The target is a DUF2513 domain-containing protein from Acinetobacter. Its site is an almost entirely helical surface that mixes aromatic and aliphatic side chains with acidic and polar ones.

Target sequence: MSDYNNNPAGAKQYVLDQIAQIENYEGPHFAIIDLIQDQVYGAIKAYSALGLFDYFEVDELAAKLSKAHWSATSNIINNNFN

The binder is a nanobody of 118 residues, which starts as: ELQLVESGGGLVQAGGSLTVSCAASGFDLHKYWMHWSRQAPGKERELVATISRTGVTNYADTVKGRFTISRDNAKNTLYLQMNSLKPEDTAMYYCARMSPEDRGRYYWGQGTQVTVSG

This is the structural model for those sequences.
Amino acid sequence: MSDYNNNPAGAKQYVLDQIAQIENYEGPHFAIIDLIQDQVYGAIKAYSALGLFDYFEVDELAAKLSKAHWSATSNIINNNFN
Amino acid sequence: ELQLVESGGGLVQAGGSLTVSCAASGFDLHKYWMHWSRQAPGKERELVATISRTGVTNYADTVKGRFTISRDNAKNTLYLQMNSLKPEDTAMYYCARMSPEDRGRYYWGQGTQVTVSG
């Protein structure tokens, strides 16, 4: 099990690892990637409030999260409805 | 019973605007991520826009800056405002949500046709 350092680098690595779970999702359930997206978005905001992310880091990570979620949603549609 | 009913489609000239609606019944629309997708004749269904439970939105690159997804919780209705329409936007438009239950249920409406001429 990975332990994340309680510093900006560890916070970023936690967020990136969760984004990768969305990117690597191969199941048919929108609810799973929606849940991970909501949890990670909340974590980004919480780390920002604690001063672990500056304004630019929040924007970059939120963009990465959004792209991952979009791609996974599209894959679910393609694999299960097309 | 859970239902999604799309409406507001029609024929519009290129460059024009149109808003399509999705009325939800049997559940509270704001408790779920909601999606608009579309399917053009002879094409696969593609994701167009998403809105999170907290109102965070995302869009296909082909519609960014022209389309806006929104919802009205009091009317339990999802909207897609489409501006600067192009012939390539011609498609049947569908709204959808996912159940968070086991394996998820896919709730799609019947669709509303948008045809852009010119």

Numbering runs sequentially along each chain and follows no antibody scheme. The target's site includes Phe30, Leu35, Trp70, Ile77 and Phe81, alongside Asp34, Gln37, Asp38, Ser66 and His69. Nothing here is measured: every structure and outcome is a computed prediction. Each variant changes the binder and is compared with the reference, the best design so far.

Problem. Serine 52 in CDR2 only grazes target Asp38. With serine 52 to asparagine, is predicted binding better, worse or the same?

Solution. About the same, so the reference stays. Asn52 also just grazes Asp38, while binder Trp33 stops packing against that residue. This position probably contributes little with either small polar side chain.

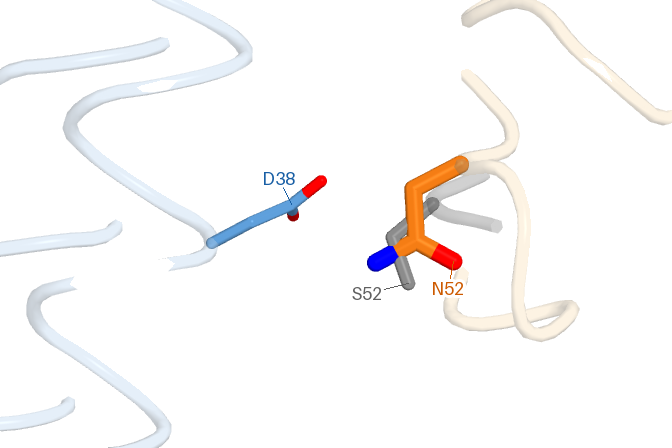
Serine 52 to asparagine beside target Asp38, with the old side chain gray, the new one orange and the target blue. The close-ups each come from a single predicted structure, whose polar contacts are dashed; the text counts only contacts that most of the models share.

Problem. Methionine 98 in CDR3 rests against target Phe30. Would methionine 98 to phenylalanine be expected to bind better or worse?

Solution. Worse than the reference. The variant has no reliable modelled placement on the target. A rigid ring may fit poorly where flexible methionine can adapt.

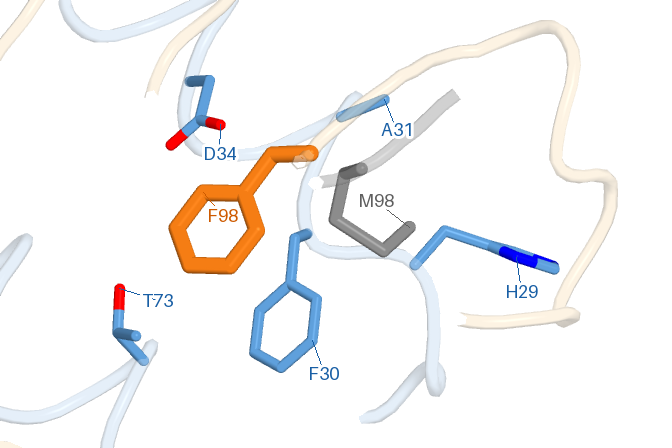
Methionine 98 to phenylalanine, with target His29, Phe30, Ala31, Asp34 and Thr73.

Problem. Take arginine 53 to tyrosine and asparagine 58 to leucine in CDR2, plus arginine 103 to asparagine in CDR3. The old residues respectively form a salt bridge with target Asp38, lie against Trp70 and brush His29. Is predicted binding up, down or flat?

Solution. Down. The complex is too uncertain for its contacts to be read. Losing polar side chains in CDR2 may matter, but the three changes cannot be separated.

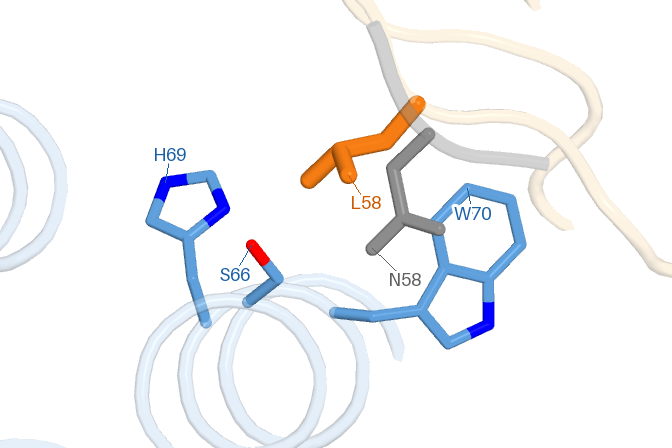
Asparagine 58 to leucine, with target Ser66, His69 and Trp70.

Problem. Now combine arginine 53 to tyrosine, threonine 54 to aspartate and arginine 103 to proline. The arginines meet target Asp38 and His29 as before, and Thr54 in CDR2 has no lasting partner. Tell me whether predicted binding is strengthened, intact or compromised.

Solution. It is severely compromised, and no dependable arrangement emerges. Proline may restrict the shape of CDR3, though any of the changes could contribute.

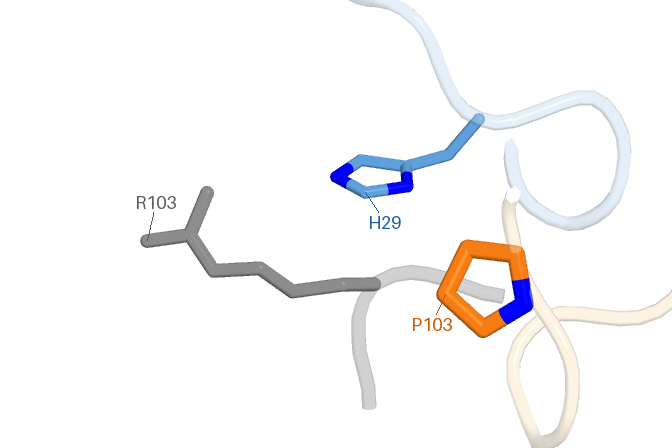
Arginine 103 to proline near target His29, with the variant laid onto the reference's pose.

Problem. Histidine 35 in CDR1 packs against target Phe30. Is modelled binding tighter or looser after histidine 35 to leucine?

Solution. Neither, really, and His35 stays. Leu35 makes only glancing contact with target Phe30 and Thr73, which suggests that histidine's packing is not essential here.

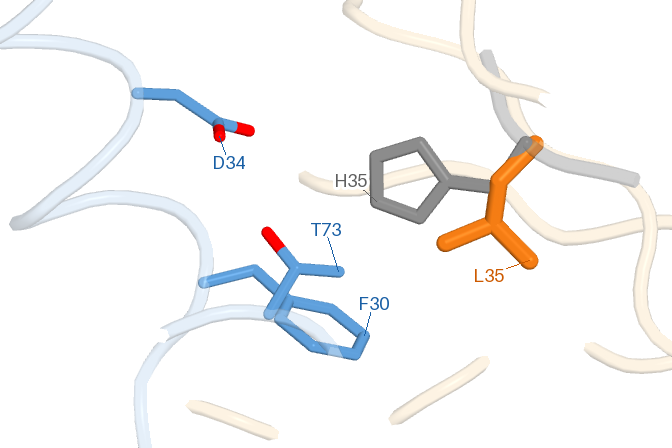
Histidine 35 to leucine, with target Phe30, Asp34 and Thr73.

Problem. Glycine 104 in CDR3 scarcely reaches target His29. With glycine 104 to tyrosine, is predicted binding better, worse or the same?

Solution. Better, and Tyr104 is carried forward. It too scarcely reaches His29, so contacts do not explain the gain. Replacing flexible glycine may steady the loop.

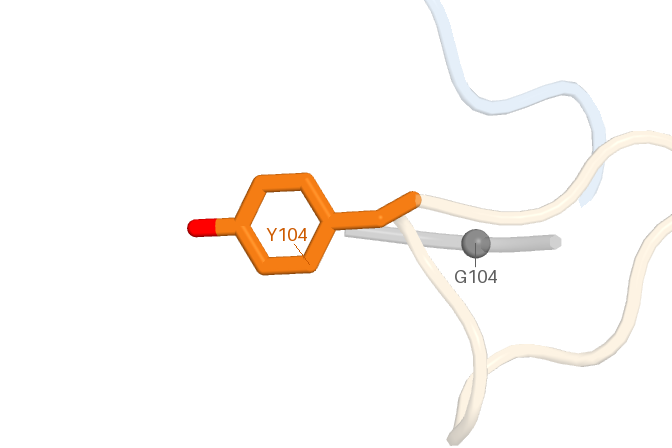
Glycine 104 to tyrosine, with the old binder laid onto the new pose and no target residue close enough to draw.

Problem. Asparagine 58 now hydrogen bonds to target Ser66 and leans on Trp70. Would asparagine 58 to methionine be expected to bind better or worse?

Solution. Worse than the reference. Met58 lies against target Ser66, Lys67 and Trp70, but the hydrogen bond is gone, and binder His35 loses its packing on target Phe30. Broader contact apparently does not repay those losses.

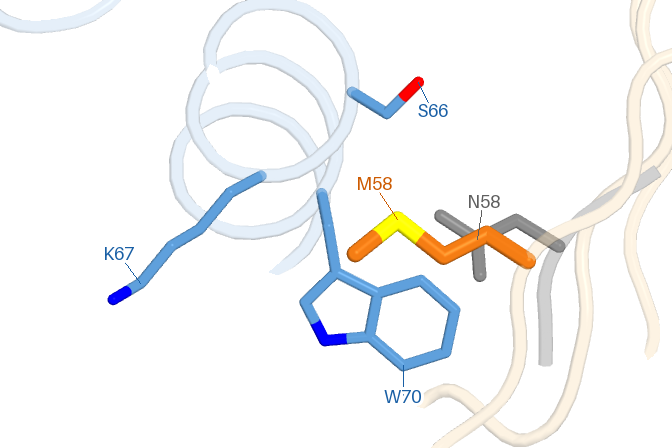
Asparagine 58 to methionine, with target Ser66, Lys67 and Trp70.

Problem. Consider leucine 29 to phenylalanine and methionine 34 to serine in CDR1, with threonine 54 to aspartate. None of the old residues touches the target consistently. Is predicted binding up, down or flat?

Solution. Up, by a large margin, and all three join the reference. Asp54 packs against target Tyr41, and binder Tyr106 gains a hydrogen bond to target Asp34. Binder Phe29 and Ser34 make no lasting target contact, so they may act through loop shape. Asp54 also appears in an earlier, much poorer variant, a reminder that a group's outcome does not grade each member.

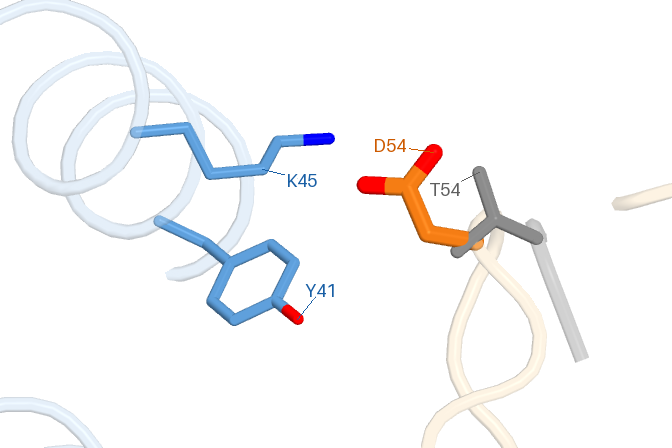
Threonine 54 to aspartate, with target Tyr41 and Lys45.

Problem. Tryptophan 33 in CDR1 covers target Asp34, Gln37, Asp38 and His69, and hydrogen bonds to Asp38. Binder His35 rests on target Phe30, and binder Arg53 on target Asp38. Tell me how predicted binding fares with tryptophan 33 to asparagine, histidine 35 to lysine and arginine 53 to histidine.

Solution. It is badly compromised. Asn33 keeps only target Asp34. Lys35 forms a salt bridge with that aspartate and touches target Phe30 and Thr73, while His53 packs and hydrogen bonds with target Asp38. These new polar links seem unable to replace the broad tryptophan ring, although no change is isolated here.

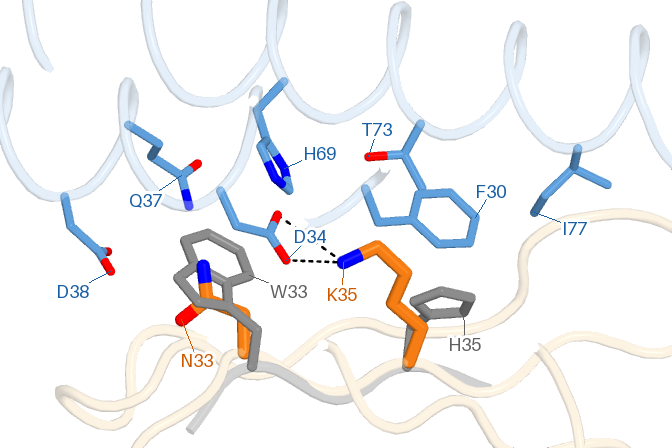
Tryptophan 33 to asparagine and histidine 35 to lysine, with target residues including Phe30, Asp34, Gln37, Asp38 and His69.

Problem. Tyrosine 32 in CDR1 has no stable target partner, and arginine 53 lies against target Asp38. Is modelled binding tighter or looser after tyrosine 32 to glycine with arginine 53 to histidine?

Solution. Tighter, and both are kept. His53 retains the packing on Asp38 and adds a hydrogen bond, while Gly32 finds no partner. A compact donor plausibly suits this carboxylate, but glycine may also help by letting CDR1 adjust.

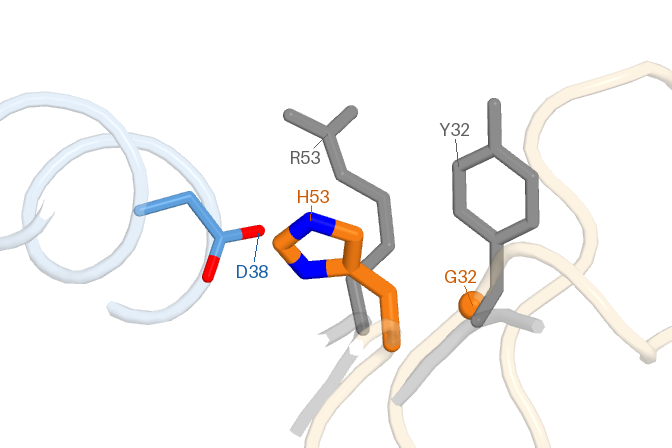
Arginine 53 to histidine and tyrosine 32 to glycine, with target Asp38.

Problem. The binder's serine 34 makes no regular contact with the target. With serine 34 to methionine, restoring the starting residue, is predicted binding better, worse or the same?

Solution. Worse, so Ser34 stays. Met34 has no target partner either, yet the interface shifts. Binder Val56, Met98 and Tyr104 gain packing on target Tyr41, Ala31 and His29, respectively, while binder Trp33, His35 and Tyr104 lose it on target Asp38, Phe30 and Leu35. This isolates a benefit of serine, probably in positioning the residues that do touch.

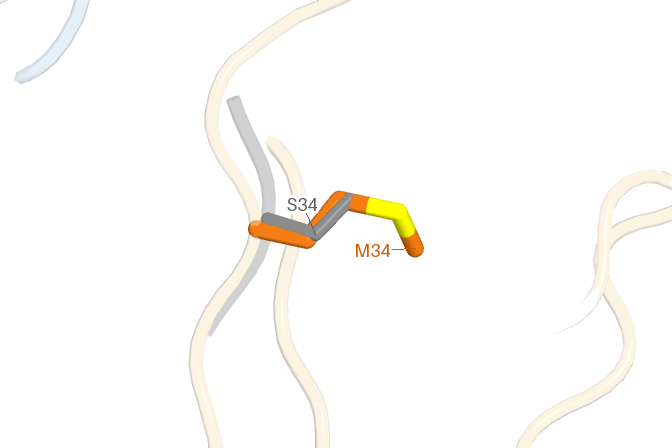
Serine 34 to methionine, with no target residue near enough to draw.

Problem. Take asparagine 58 to glycine, tyrosine 59 to arginine and tyrosine 104 to phenylalanine. Asn58 engages target Ser66 and Trp70, its CDR2 neighbour Tyr59 skims Trp70, and Tyr104 now rests on target Leu35. Would this variant be expected to bind better or worse?

Solution. Far worse than the reference, with no trustworthy placement. Glycine cannot supply asparagine's side-chain hydrogen bond or packing, which is one possible cause among three changes.

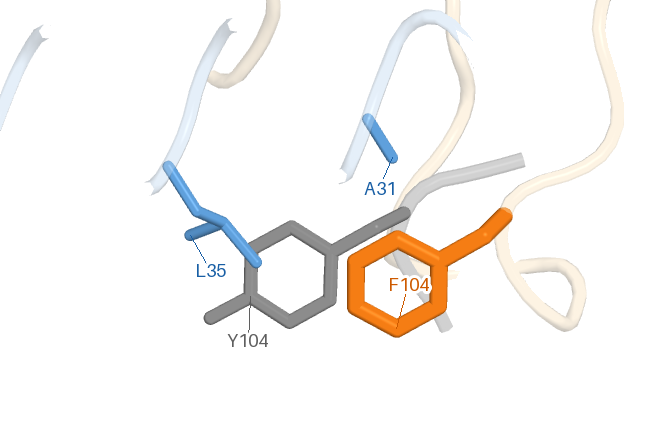
Tyrosine 104 to phenylalanine, with target Ala31 and Leu35.

Problem. Histidine 35 now touches target Phe30 and Ile77, and threonine 50 in CDR2 touches target Trp70. Up, down or flat: predicted binding after histidine 35 to valine with threonine 50 to phenylalanine?

Solution. Sharply down. The new contacts cannot be assigned with confidence. Since leucine is tolerated at position 35 in an earlier variant, crowding by Phe50 is a reasonable suspicion, but the shorter, branched valine could also fit badly.

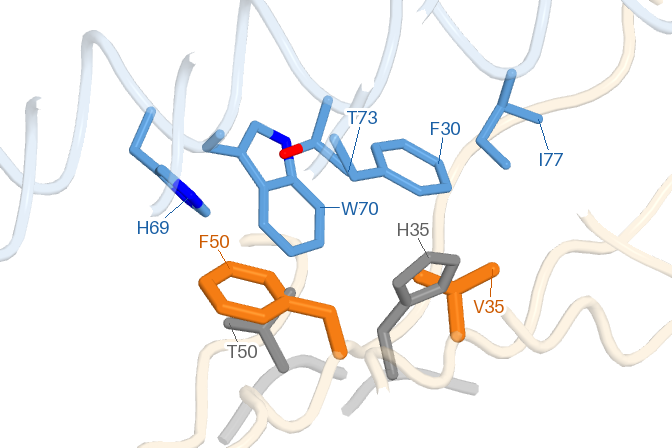
Histidine 35 to valine and threonine 50 to phenylalanine, with target Phe30, His69, Trp70, Thr73 and Ile77.

Problem. Tryptophan 33 still spans target Asp34, Gln37, Asp38 and His69, and threonine 50 meets target Trp70. Tell me what tryptophan 33 to leucine with threonine 50 to glutamine does to predicted binding.

Solution. It greatly weakens it. Leu33 reaches only His69, while Gln50 hydrogen bonds to His69 and keeps Trp70. Binder Met98 and Tyr104 pick up target Asp34 and Ala31, but binder His35 and His53 lose packing on target Phe30 and Asp38. Reduced coverage at position 33 is a likely contributor.

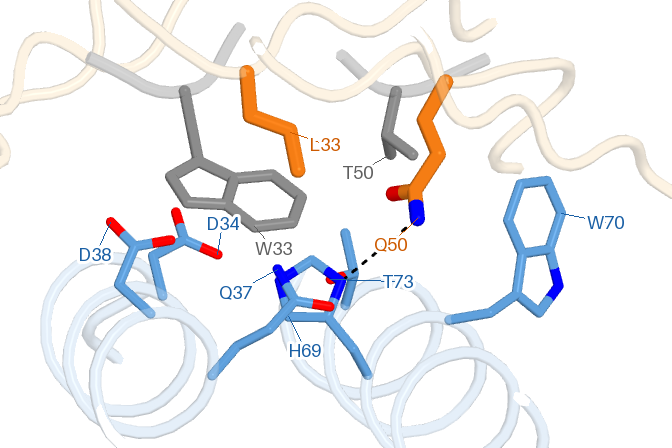
Tryptophan 33 to leucine and threonine 50 to glutamine, with target residues including Asp34, Asp38, His69 and Trp70.

Problem. Tryptophan 33 covers the same patch, and asparagine 58 holds target Ser66 and Trp70. Is modelled binding tighter or looser after tryptophan 33 to asparagine with asparagine 58 to methionine?

Solution. Looser. Asn33 hydrogen bonds to target Asp34 and Gln37 but packs only on Asp34. Met58 again touches target Ser66, Lys67 and Trp70 without a hydrogen bond. Binder Leu47 and Met98 gain target Ser74 and Asp34, and binder His35 loses target Phe30. The added contacts apparently fall short of what the two old side chains provide.

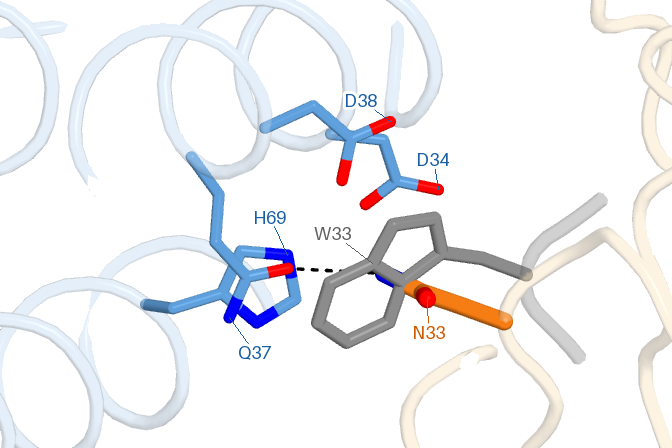
Tryptophan 33 to asparagine, with target Asp34, Gln37, Asp38 and His69.

Problem. Now change only tryptophan 33 to arginine, where the ring lies across target Asp34, Gln37, Asp38 and His69. Is predicted binding better, worse or the same?

Solution. Far worse. Arg33 packs against Asp34 and forms a salt bridge with it, but gives up the other three partners and the hydrogen bond to Asp38. Although the patch is acidic, it seems to favor a broad ring with a donor over a complementary charge.

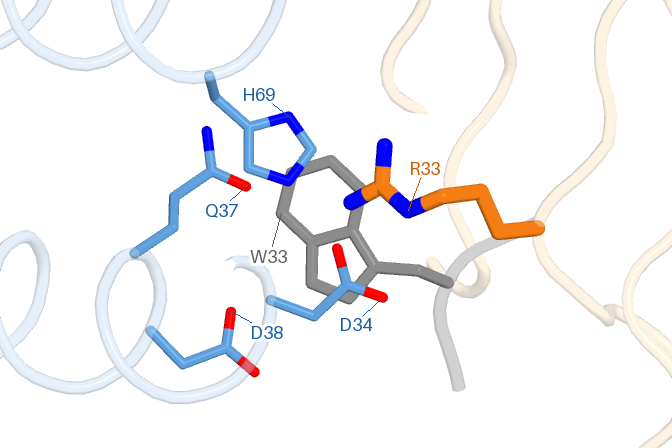
Tryptophan 33 to arginine, with target Asp34, Gln37, Asp38 and His69.

Problem. Glutamate 101 in CDR3 has no persistent target contact. Would glutamate 101 to glutamine be expected to bind better or worse?

Solution. Neither; about the same, and Glu101 stays. Gln101 also lacks a partner, though binder Met98 gains contact with target Asp34. The charge here probably matters little.

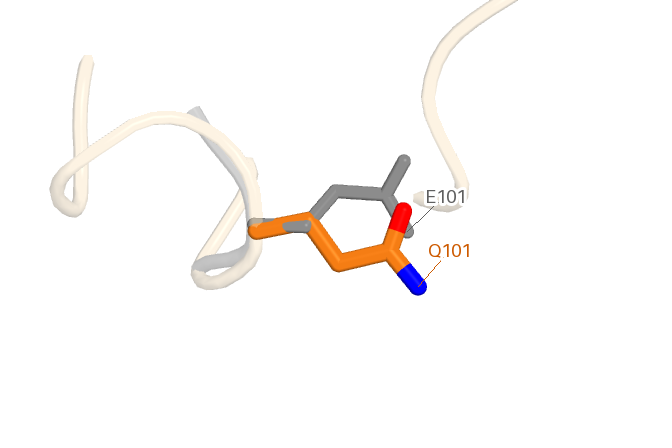
Glutamate 101 to glutamine, with no target residue close enough to show.

The best design overall is the reference that adds Gly32 and His53 to Phe29, Ser34, Asp54 and Tyr104. It is predicted to bind far better than the start, and its interface is modelled with confidence.

Final sequence: ELQLVESGGGLVQAGGSLTVSCAASGFDFHKGWSHWSRQAPGKERELVATISHDGVTNYADTVKGRFTISRDNAKNTLYLQMNSLKPEDTAMYYCARMSPEDRYRYYWGQGTQVTVSG

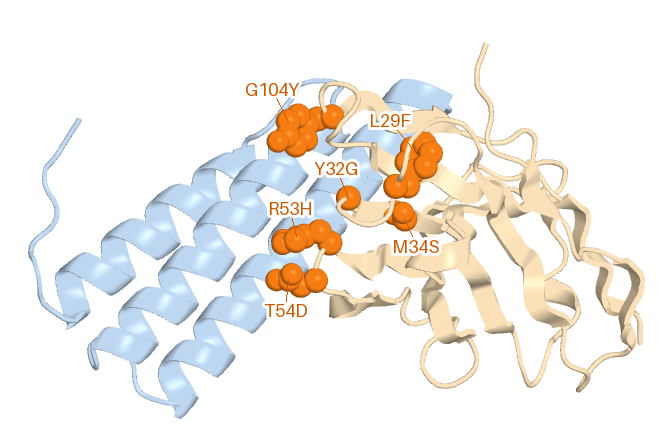
The whole final complex, with the target pale blue, the binder pale orange and side chains that differ from the start as orange spheres.

What, then, does this target want? The predictions favor tryptophan at binder position 33, spread over target Asp34, Gln37, Asp38 and His69. Around it they favor hydrogen bonding side chains: binder His53 to target Asp38, binder Asn58 to target Ser66, and binder Tyr106 to target Asp34.

On the hydrophobic surface, the favored design sets small Thr50 against target Trp70, His35 against target Phe30 and Ile77, and Tyr104 against target Leu35. Binder framework residues Glu44, Arg45, Leu47, Ala60 and Trp108 contact the target from Trp70 to Asn82, though no variant tests them. Behind the interface, serine is preferred to methionine at binder position 34.

The predictions argue against trading the binder's Trp33 for a smaller or charged residue, and against methionine at 58 or phenylalanine at 98. Larger residues at 50, tyrosine at 53 and proline at 103 are suspect too, but appear only in combinations. A new salt bridge or extra packing must always be weighed against the contacts it displaces.